The nanobody covers a mostly helical surface of Gar-IM, a protein from Bacillota, where charged side chains lie among aromatic and aliphatic ones. All structures and binding effects here are computed predictions, and experiments could disagree.

Target sequence: MFKKKIEDEEILSKMYDFILDTAISERERKIGMMAKKDLERGKYTVAVVNKFSISLQREAMKNGLTPTASDFYHVLESILNEIAPFGTNRGSSLSQNSYLN

Starting nanobody: QGQLVESGGGLVQPGGSLRLSCADAGSISSFSPMGWYRQAPGKERELVARISSYGSTNYADFVKGRFTISRDNAKSTLYLQMNSLKPEDTAMYYCAKIRYYSLDSEEVYWGQGTRVTVSA

A model of the two together, with the target as the first chain:
Amino acid sequence: MFKKKIEDEEILSKMYDFILDTAISERERKIGMMAKKDLERGKYTVAVVNKFSISLQREAMKNGLTPTASDFYHVLESILNEIAPFGTNRGSSLSQNSYLN
Amino acid sequence: QGQLVESGGGLVQPGGSLRLSCADAGSISSFSPMGWYRQAPGKERELVARISSYGSTNYADFVKGRFTISRDNAKSTLYLQMNSLKPEDTAMYYCAKIRYYSLDSEEVYWGQGTRVTVSA
């Protein structure tokens, strides 16, 4: 029995859910909008989710995250665990590849 | 997909408690936004409580801390714990699963509903 991986359409749906949440900060919403736009344009899903995750990680260090965004960050990491190929570089050394500086 | 089954409704006295359940026959690897809505006779269906795909919750103002929405992803089940029930809570309660297609477009998948009656 083969397990189904999460589809791009479902990942997008979660991004819309996040972006529409009234409890997130303006900066968190901007990060979400940029990631959504990349995924809608057909950019490589693992790269988009990873960049989103890194962006929230940097935001956490810089300004802190709202509780909602912290919850969503854990969902992004779960998605990466499911879809990222073995050996994918997910390190902070790629932090210049984040949506907000 | 749209196979939501509610249970746990019934007749209860004012001040009593009920726990509603909604079984989602969809994929257990999926985590969708879900909610509880209610409809009293002659009234429009209204939101009671909502839980996001990442666990954040929202409640209608009339809930005032009396109800708690929760989800058990391992069991693919959504719950509504209803405490301090009042006669005005009498309604048909519906489980809903939400699919966003864009920031301006969504689809709501409904269960069949479970009846809650609060009467002395």
């Amino acid at each position: 029995m083969f397990k189904k991986k999460i589809e791009d359409e479902e990942i997008l749906s979660k991004m819309y859910d996040f972006i529409l949440d009234t409890a997130i900060s303006e900066r968190e919403r901007k990060i979400g909008m940029m990631a959504k736009k990349d995924l809608e344009r057909g950019k490589y899903t693992v790269a988009v989710v990873n960049k989103f995750s890194i962006s929230l990680q940097r935001e956490a260090m810089k300004n802190g995250l709202t509780p909602t965004a912290s919850d969503f960050y854990h969902v992004l990491e779960s998605i990466l665990n499911e879809i990222a190929p073995f050996g994918t570089n997910r390190g902070s050394s790629l932090s210049q590849n984040s949506y907000l500086n | 997909q749209g196979q939501l089954v509610e249970s746990g409704g019934g007749l209860v006295q004012p001040g009593g408690s009920l726990r509603l359940s909604c079984a989602d026959a969809g994929s257990i690897s999926s985590f969708s936004p879900m909610g509880w809505y209610r409809q009293a006779p002659g009234k429009e269906r209204e939101l009671v409580a909502r839980i996001s795909s990442y666990g954040s919750t929202n409640y209608a103002d009339f809930v005032k801390g009396r109800f708690t929405i929760s989800r058990d992803n391992a069991k693919s089940t959504l719950y509504l714990q209803m405490n301090s029930l009042k006669p005005e809570d009498t309604a048909m309660y519906y489980c809903a699963k939400i699919r966003y297609y864009s920031l301006d477009s969504e689809e709501v998948y409904w269960g069949q509903g479970t009846r809650v009656t609060v009467s002395a």

Numbering runs sequentially along each chain, without an antibody scheme. Substitutions are always in the nanobody, and contact partners always belong to the target. Each design is built on and compared with the template, the best design so far, which only a superior design replaces.

The first design combines F31E and S53K. Phe31 in CDR1 makes a backbone hydrogen bond to target Lys14, and Ser53 in CDR2 hydrogen-bonds to Asp17. The result is far inferior by the score. No reliable binding geometry emerges, so neither new charge can be singled out.

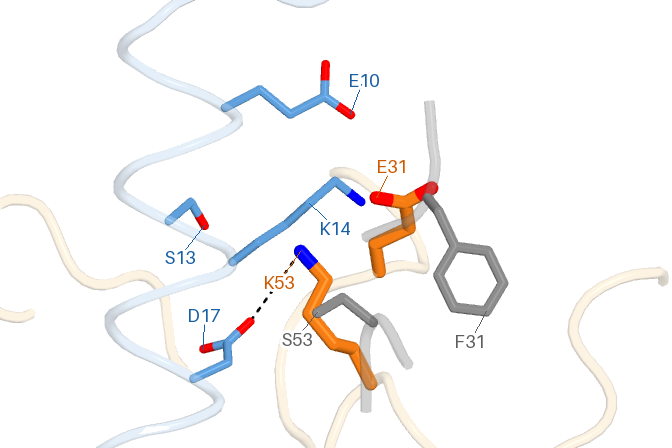
S53K and F31E, with old side chains gray, new ones orange, and target Glu10, Ser13, Lys14 and Asp17 blue. Only one of the repeated predictions is pictured each time, with dashes for its possible hydrogen bonds; some don't hold up in repeat predictions, and the text doesn't count them.

S53D alone replaces the serine bonded to target Asp17. The modelled interaction gets stronger, and this design becomes the template. Asp53 forms a salt bridge with Lys14, which probably outweighs repulsion from nearby Asp17. Nanobody Ser56 also gains a hydrogen bond to Asp21, while Tyr54 stops resting against Asp17.

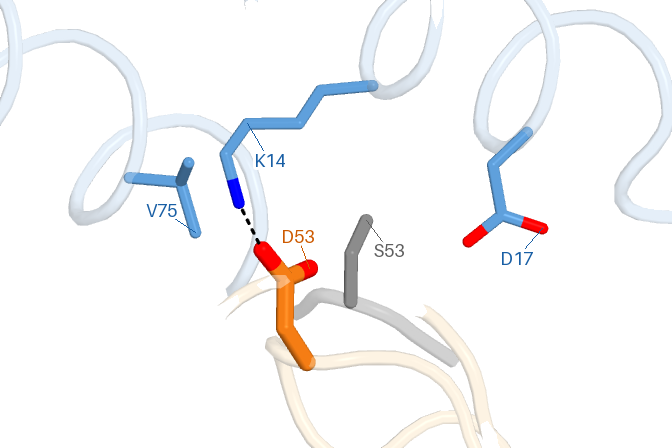
S53D with target Lys14, Asp17 and Val75.

In CDR3, Y101L changes a tyrosine that grazes target Tyr16, and V108F a valine with no lasting contact. The pair is predicted to be helpful, and both are carried forward. Leu101 still only grazes Tyr16 and Phe108 finds no steady partner, so the contacts do not explain the gain.

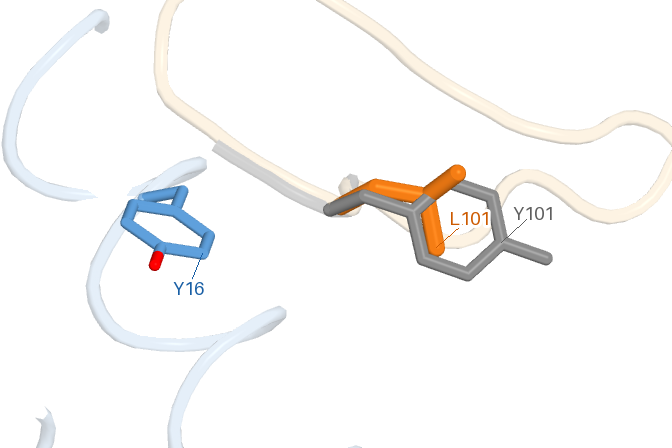
Y101L beside target Tyr16.

Next come Y100K and L101K. Tyr100 lies against target Ser13, Tyr16, Asp17 and Leu20, with a backbone hydrogen bond to Ser13, while Leu101 brushes Tyr16. The modelled interaction gets much weaker. Both lysines keep those partners, suggesting that flexible, charged chains suit this partly nonpolar patch poorly.

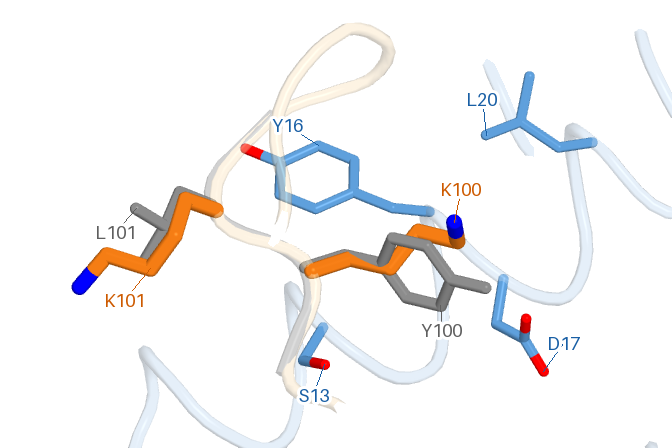
Y100K and L101K with target Ser13, Tyr16, Asp17 and Leu20.

S56F and Y100F remove the hydroxyls of the serine bonded to target Asp21 and the tyrosine covering Tyr16 and Leu20. Together they are predicted to be very harmful. Phe100 retains the tyrosine's contacts, whereas Phe56 leans on Asp21 without a hydrogen bond. Covering that carboxylate may be costly, though either substitution could be responsible.

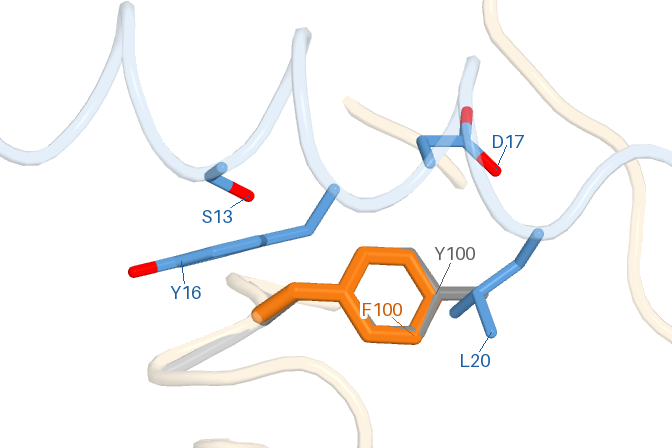
Y100F with target Ser13, Tyr16, Asp17 and Leu20.

I28Y alters a residue with no regular partner, while Y54M replaces a ring that nestles among target Phe18, Thr68, Asp71, Phe72 and Val75 and hydrogen-bonds to Asp21. By the score, this design is far inferior. Tyr28 reaches Lys4, and Met54 keeps most of the packing but loses Val75 and the Asp21 bond, a plausible cause.

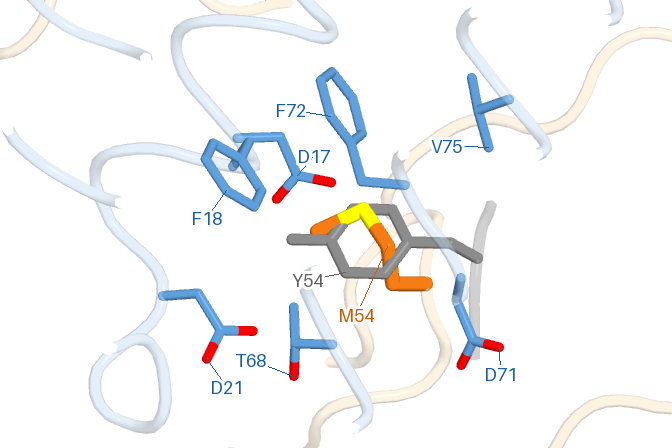
Y54M amid target Phe18, Asp21, Thr68, Asp71, Phe72 and Val75.

R50Y is paired with Y100R. Arg50, initially salt-bridged to target Asp17, has no persistent contact in this template, while Tyr100 covers the patch around Tyr16. Predicted binding gets much weaker. The nanobody cannot be placed reliably, so blaming the lost ring at 100 is only a guess.

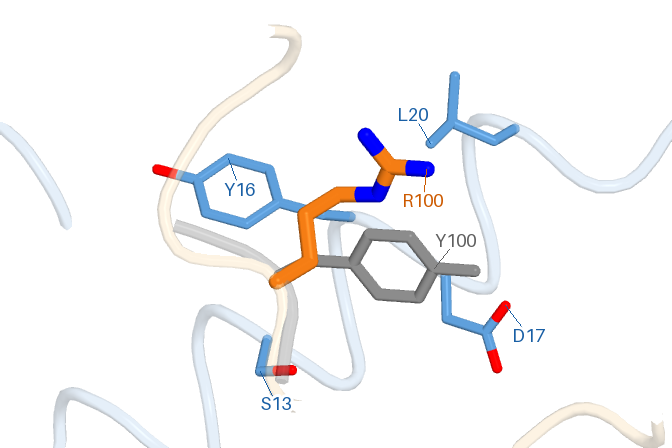
Y100R laid onto the template's pose, with target Ser13, Tyr16, Asp17 and Leu20.

R50N changes the same arginine, and L103F enlarges a leucine seated against target Tyr16, Ile19, Leu20, Met33 and Lys36. The combination is predicted to be very harmful. No trustworthy complex results, although crowding by the larger ring is one possible reason.

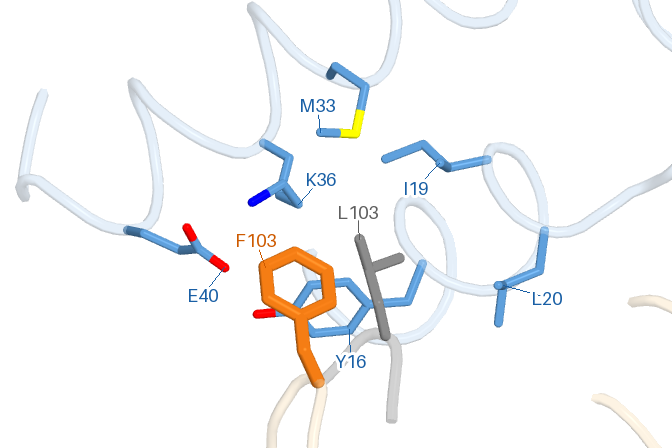
L103F overlaid on the template's pose, near target Tyr16, Ile19, Leu20, Met33 and Lys36.

S29L replaces a serine that skims target Glu10, and Y54S removes the ring beside Phe18 and Phe72. The modelled interaction weakens sharply. Leu29 and Ser54 make only glancing contacts. New hydrogen bonds from nanobody Asp53 and Ser56 apparently cannot make up for the missing tyrosine.

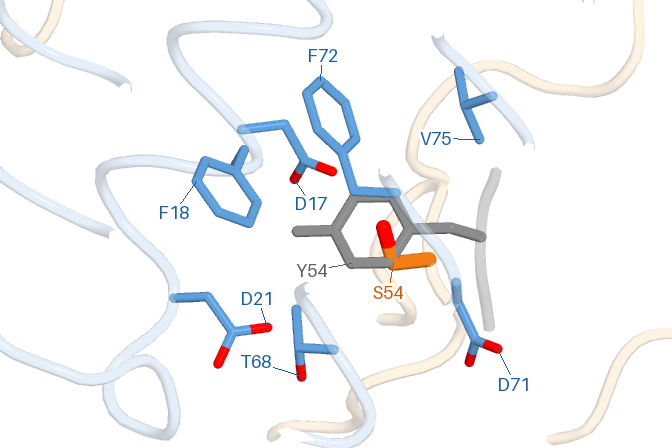
Y54S with target Phe18, Asp21, Thr68, Asp71, Phe72 and Val75.

D53S restores the original serine in place of the aspartate paired with target Lys14. The design is inferior by the score. Ser53 regains its hydrogen bonds to Asp17, but the salt bridge disappears and nanobody Tyr54 loses touch with Val75. This isolated reversal supports the value of the charge pair.

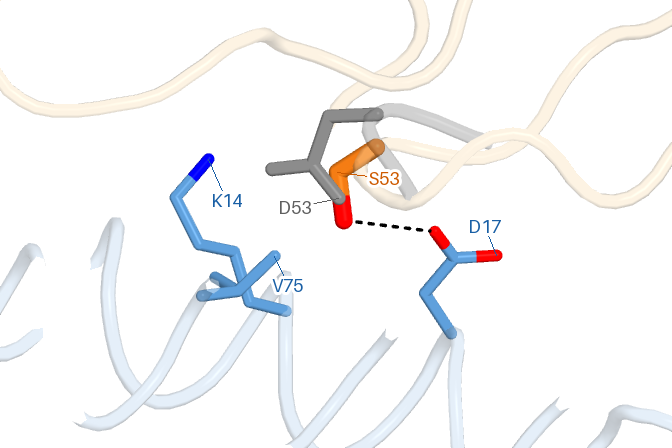
D53S with target Lys14, Asp17 and Val75.

S56Y enlarges the serine bonded to target Asp21, and L103E puts an acid where leucine meets Ile19, Leu20 and Met33. Together they are predicted to be strongly harmful. The binding geometry is uncertain, but both bulk at 56 and charge on a greasy surface could contribute.

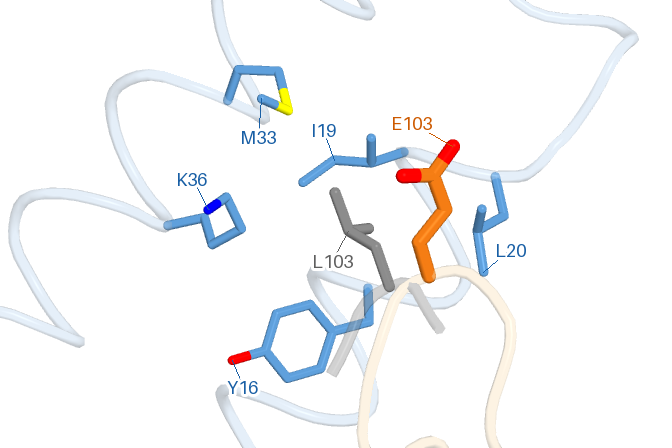
L103E laid onto the template's pose, with target Tyr16, Ile19, Leu20, Met33 and Lys36.

S30Y replaces a serine hydrogen-bonded to target Glu10, and Y54R the tyrosine against Phe18 and Phe72. The modelled interaction becomes far weaker. Tyr30 merely brushes Lys14, and Arg54 rests only on Asp71. Nanobody Arg99 gains a salt bridge to Glu10, seemingly too little to offset the lost packing and hydrogen bonds.

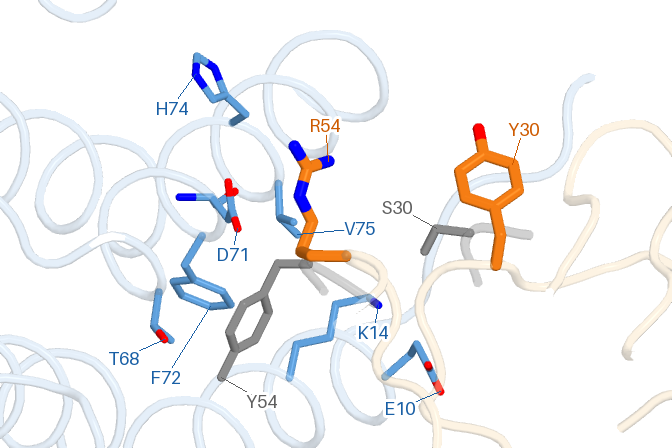
Y54R and S30Y with target Glu10, Lys14, Asp71 and Phe72.

R99S shortens an arginine in light contact with target Glu9 and Ser13, while L103F again changes the leucine beside Ile19 and Met33. This design is much inferior by the score. Ser99 grazes Ser13 and Phe103 keeps the leucine's partners, so the contacts offer no clear explanation.

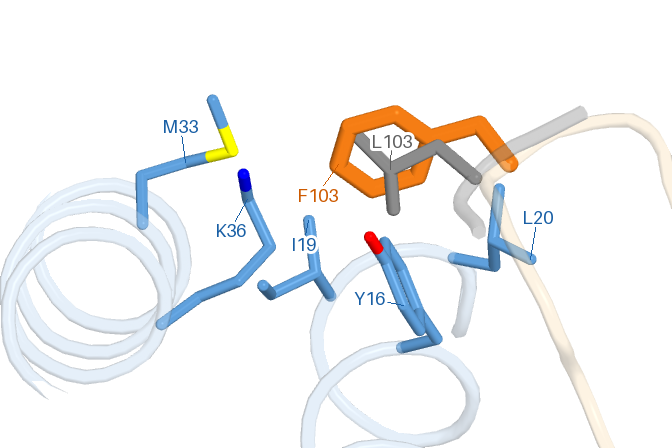
L103F with target Tyr16, Ile19, Leu20, Met33 and Lys36.

Y100S removes the ring over target Tyr16 and Leu20, and S102I changes a serine that just reaches Tyr16. The pair is predicted to be very harmful. The nanobody finds no convincing placement, perhaps because serine cannot cover the surface that tyrosine does.

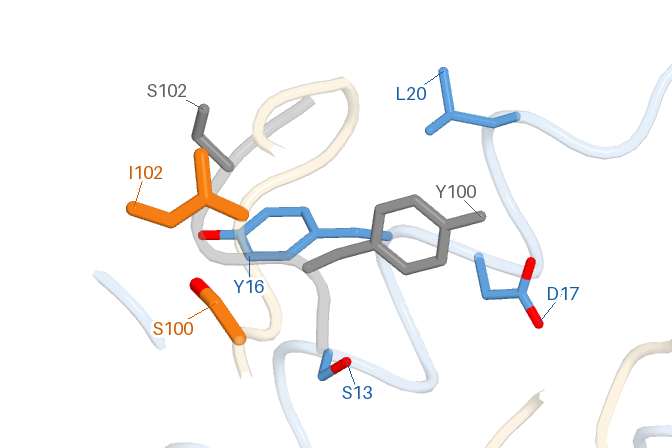
Y100S and S102I overlaid on the template's pose, with target Ser13, Tyr16, Asp17 and Leu20.

F31L changes the residue with a backbone hydrogen bond to target Lys14, and R50K the arginine lacking a steady partner. The design is superior by the score and becomes the template. Leu31 keeps the bond, Lys50 stays unengaged, and nanobody Pro33 loses its packing against Asp17. None of this accounts for the improvement.

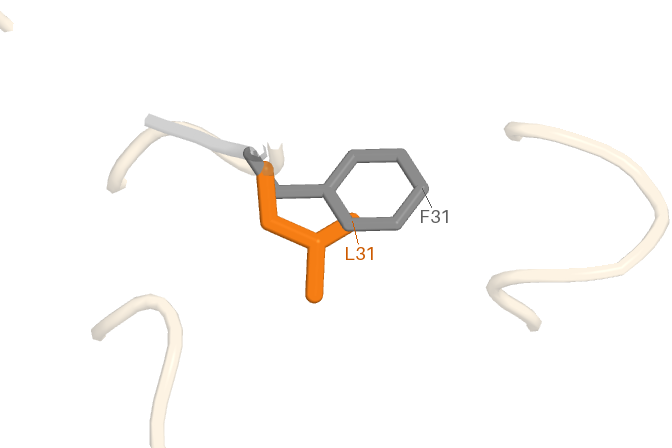
Close-up of F31L, with no target residue near enough to draw.

L103K alone replaces the leucine lying against target Tyr16, Ile19, Leu20, Met33 and Lys36. The modelled interaction gets much weaker. Lys103 only skims Tyr16 and Leu20, and nanobody Tyr100 loses Leu20 as well. A positive charge probably fits poorly on this hydrophobic patch bordered by target Lys36.

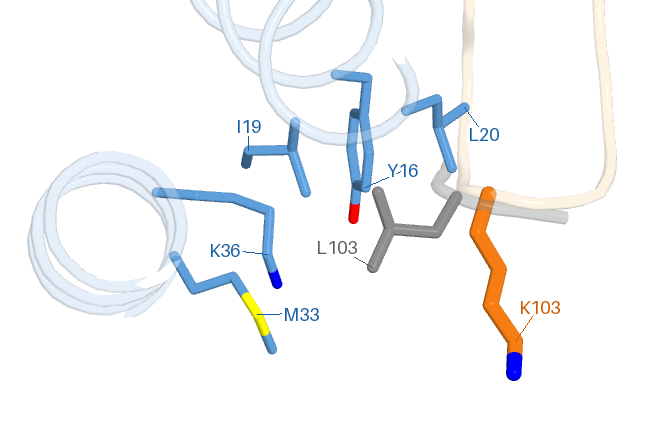
L103K with target Tyr16, Ile19, Leu20, Met33 and Lys36.

Y54K and S56T alter both residues that hydrogen-bond to target Asp21, including the ring against Phe18 and Phe72. They are predicted to be highly harmful. There is no dependable structure to inspect, but the result agrees with the other designs that remove nanobody Tyr54.

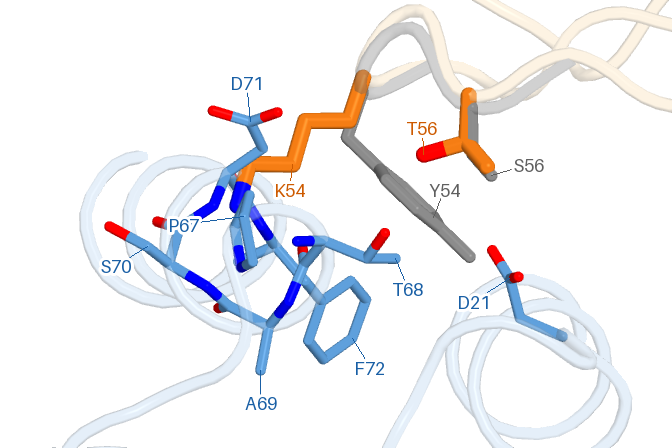
Y54K and S56T laid onto the template's pose, with target Asp21, Thr68, Asp71 and Phe72.

The best design carries F31L, R50K, S53D, Y101L and V108F. It is far superior to the start by the score, and its interface is predicted with confidence.

Final nanobody: QGQLVESGGGLVQPGGSLRLSCADAGSISSLSPMGWYRQAPGKERELVAKISDYGSTNYADFVKGRFTISRDNAKSTLYLQMNSLKPEDTAMYYCAKIRYLSLDSEEFYWGQGTRVTVSA

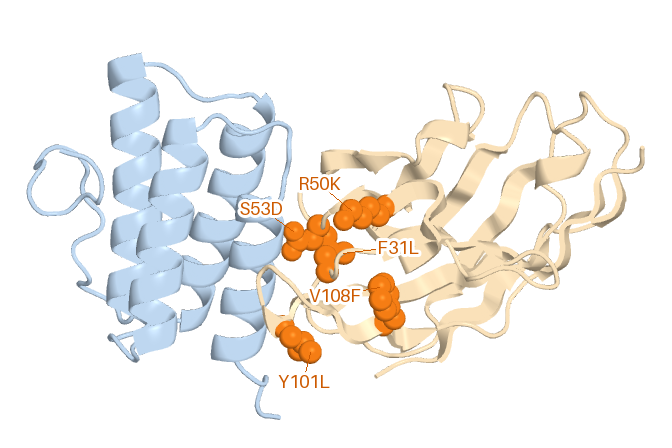
The final complex, with the target pale blue, the nanobody pale orange, and side chains that differ from the start as orange spheres.

For this target, the predictions favor an interface carried by nanobody positions 54, 100 and 103. Tyrosine at 54 both packs against target Phe18 and Phe72 and hydrogen-bonds to Asp21. Tyrosine at 100 covers Tyr16 and Leu20, and leucine at 103 fits the hydrophobic patch around Ile19 and Met33. Around them, the predictions favor aspartate at 53 to pair with target Lys14, and retain serines at 30 and 56 to bond with Glu10 and Asp21. The other retained substitutions help as pairs, without an evident structural reason.

The predictions argue against charge at 103, against replacing either interface tyrosine, and, more tentatively, against bulky rings at 56 or 103. Only positions 53 and 103 are tested by single substitutions, so the other preferences are inferred from combined changes.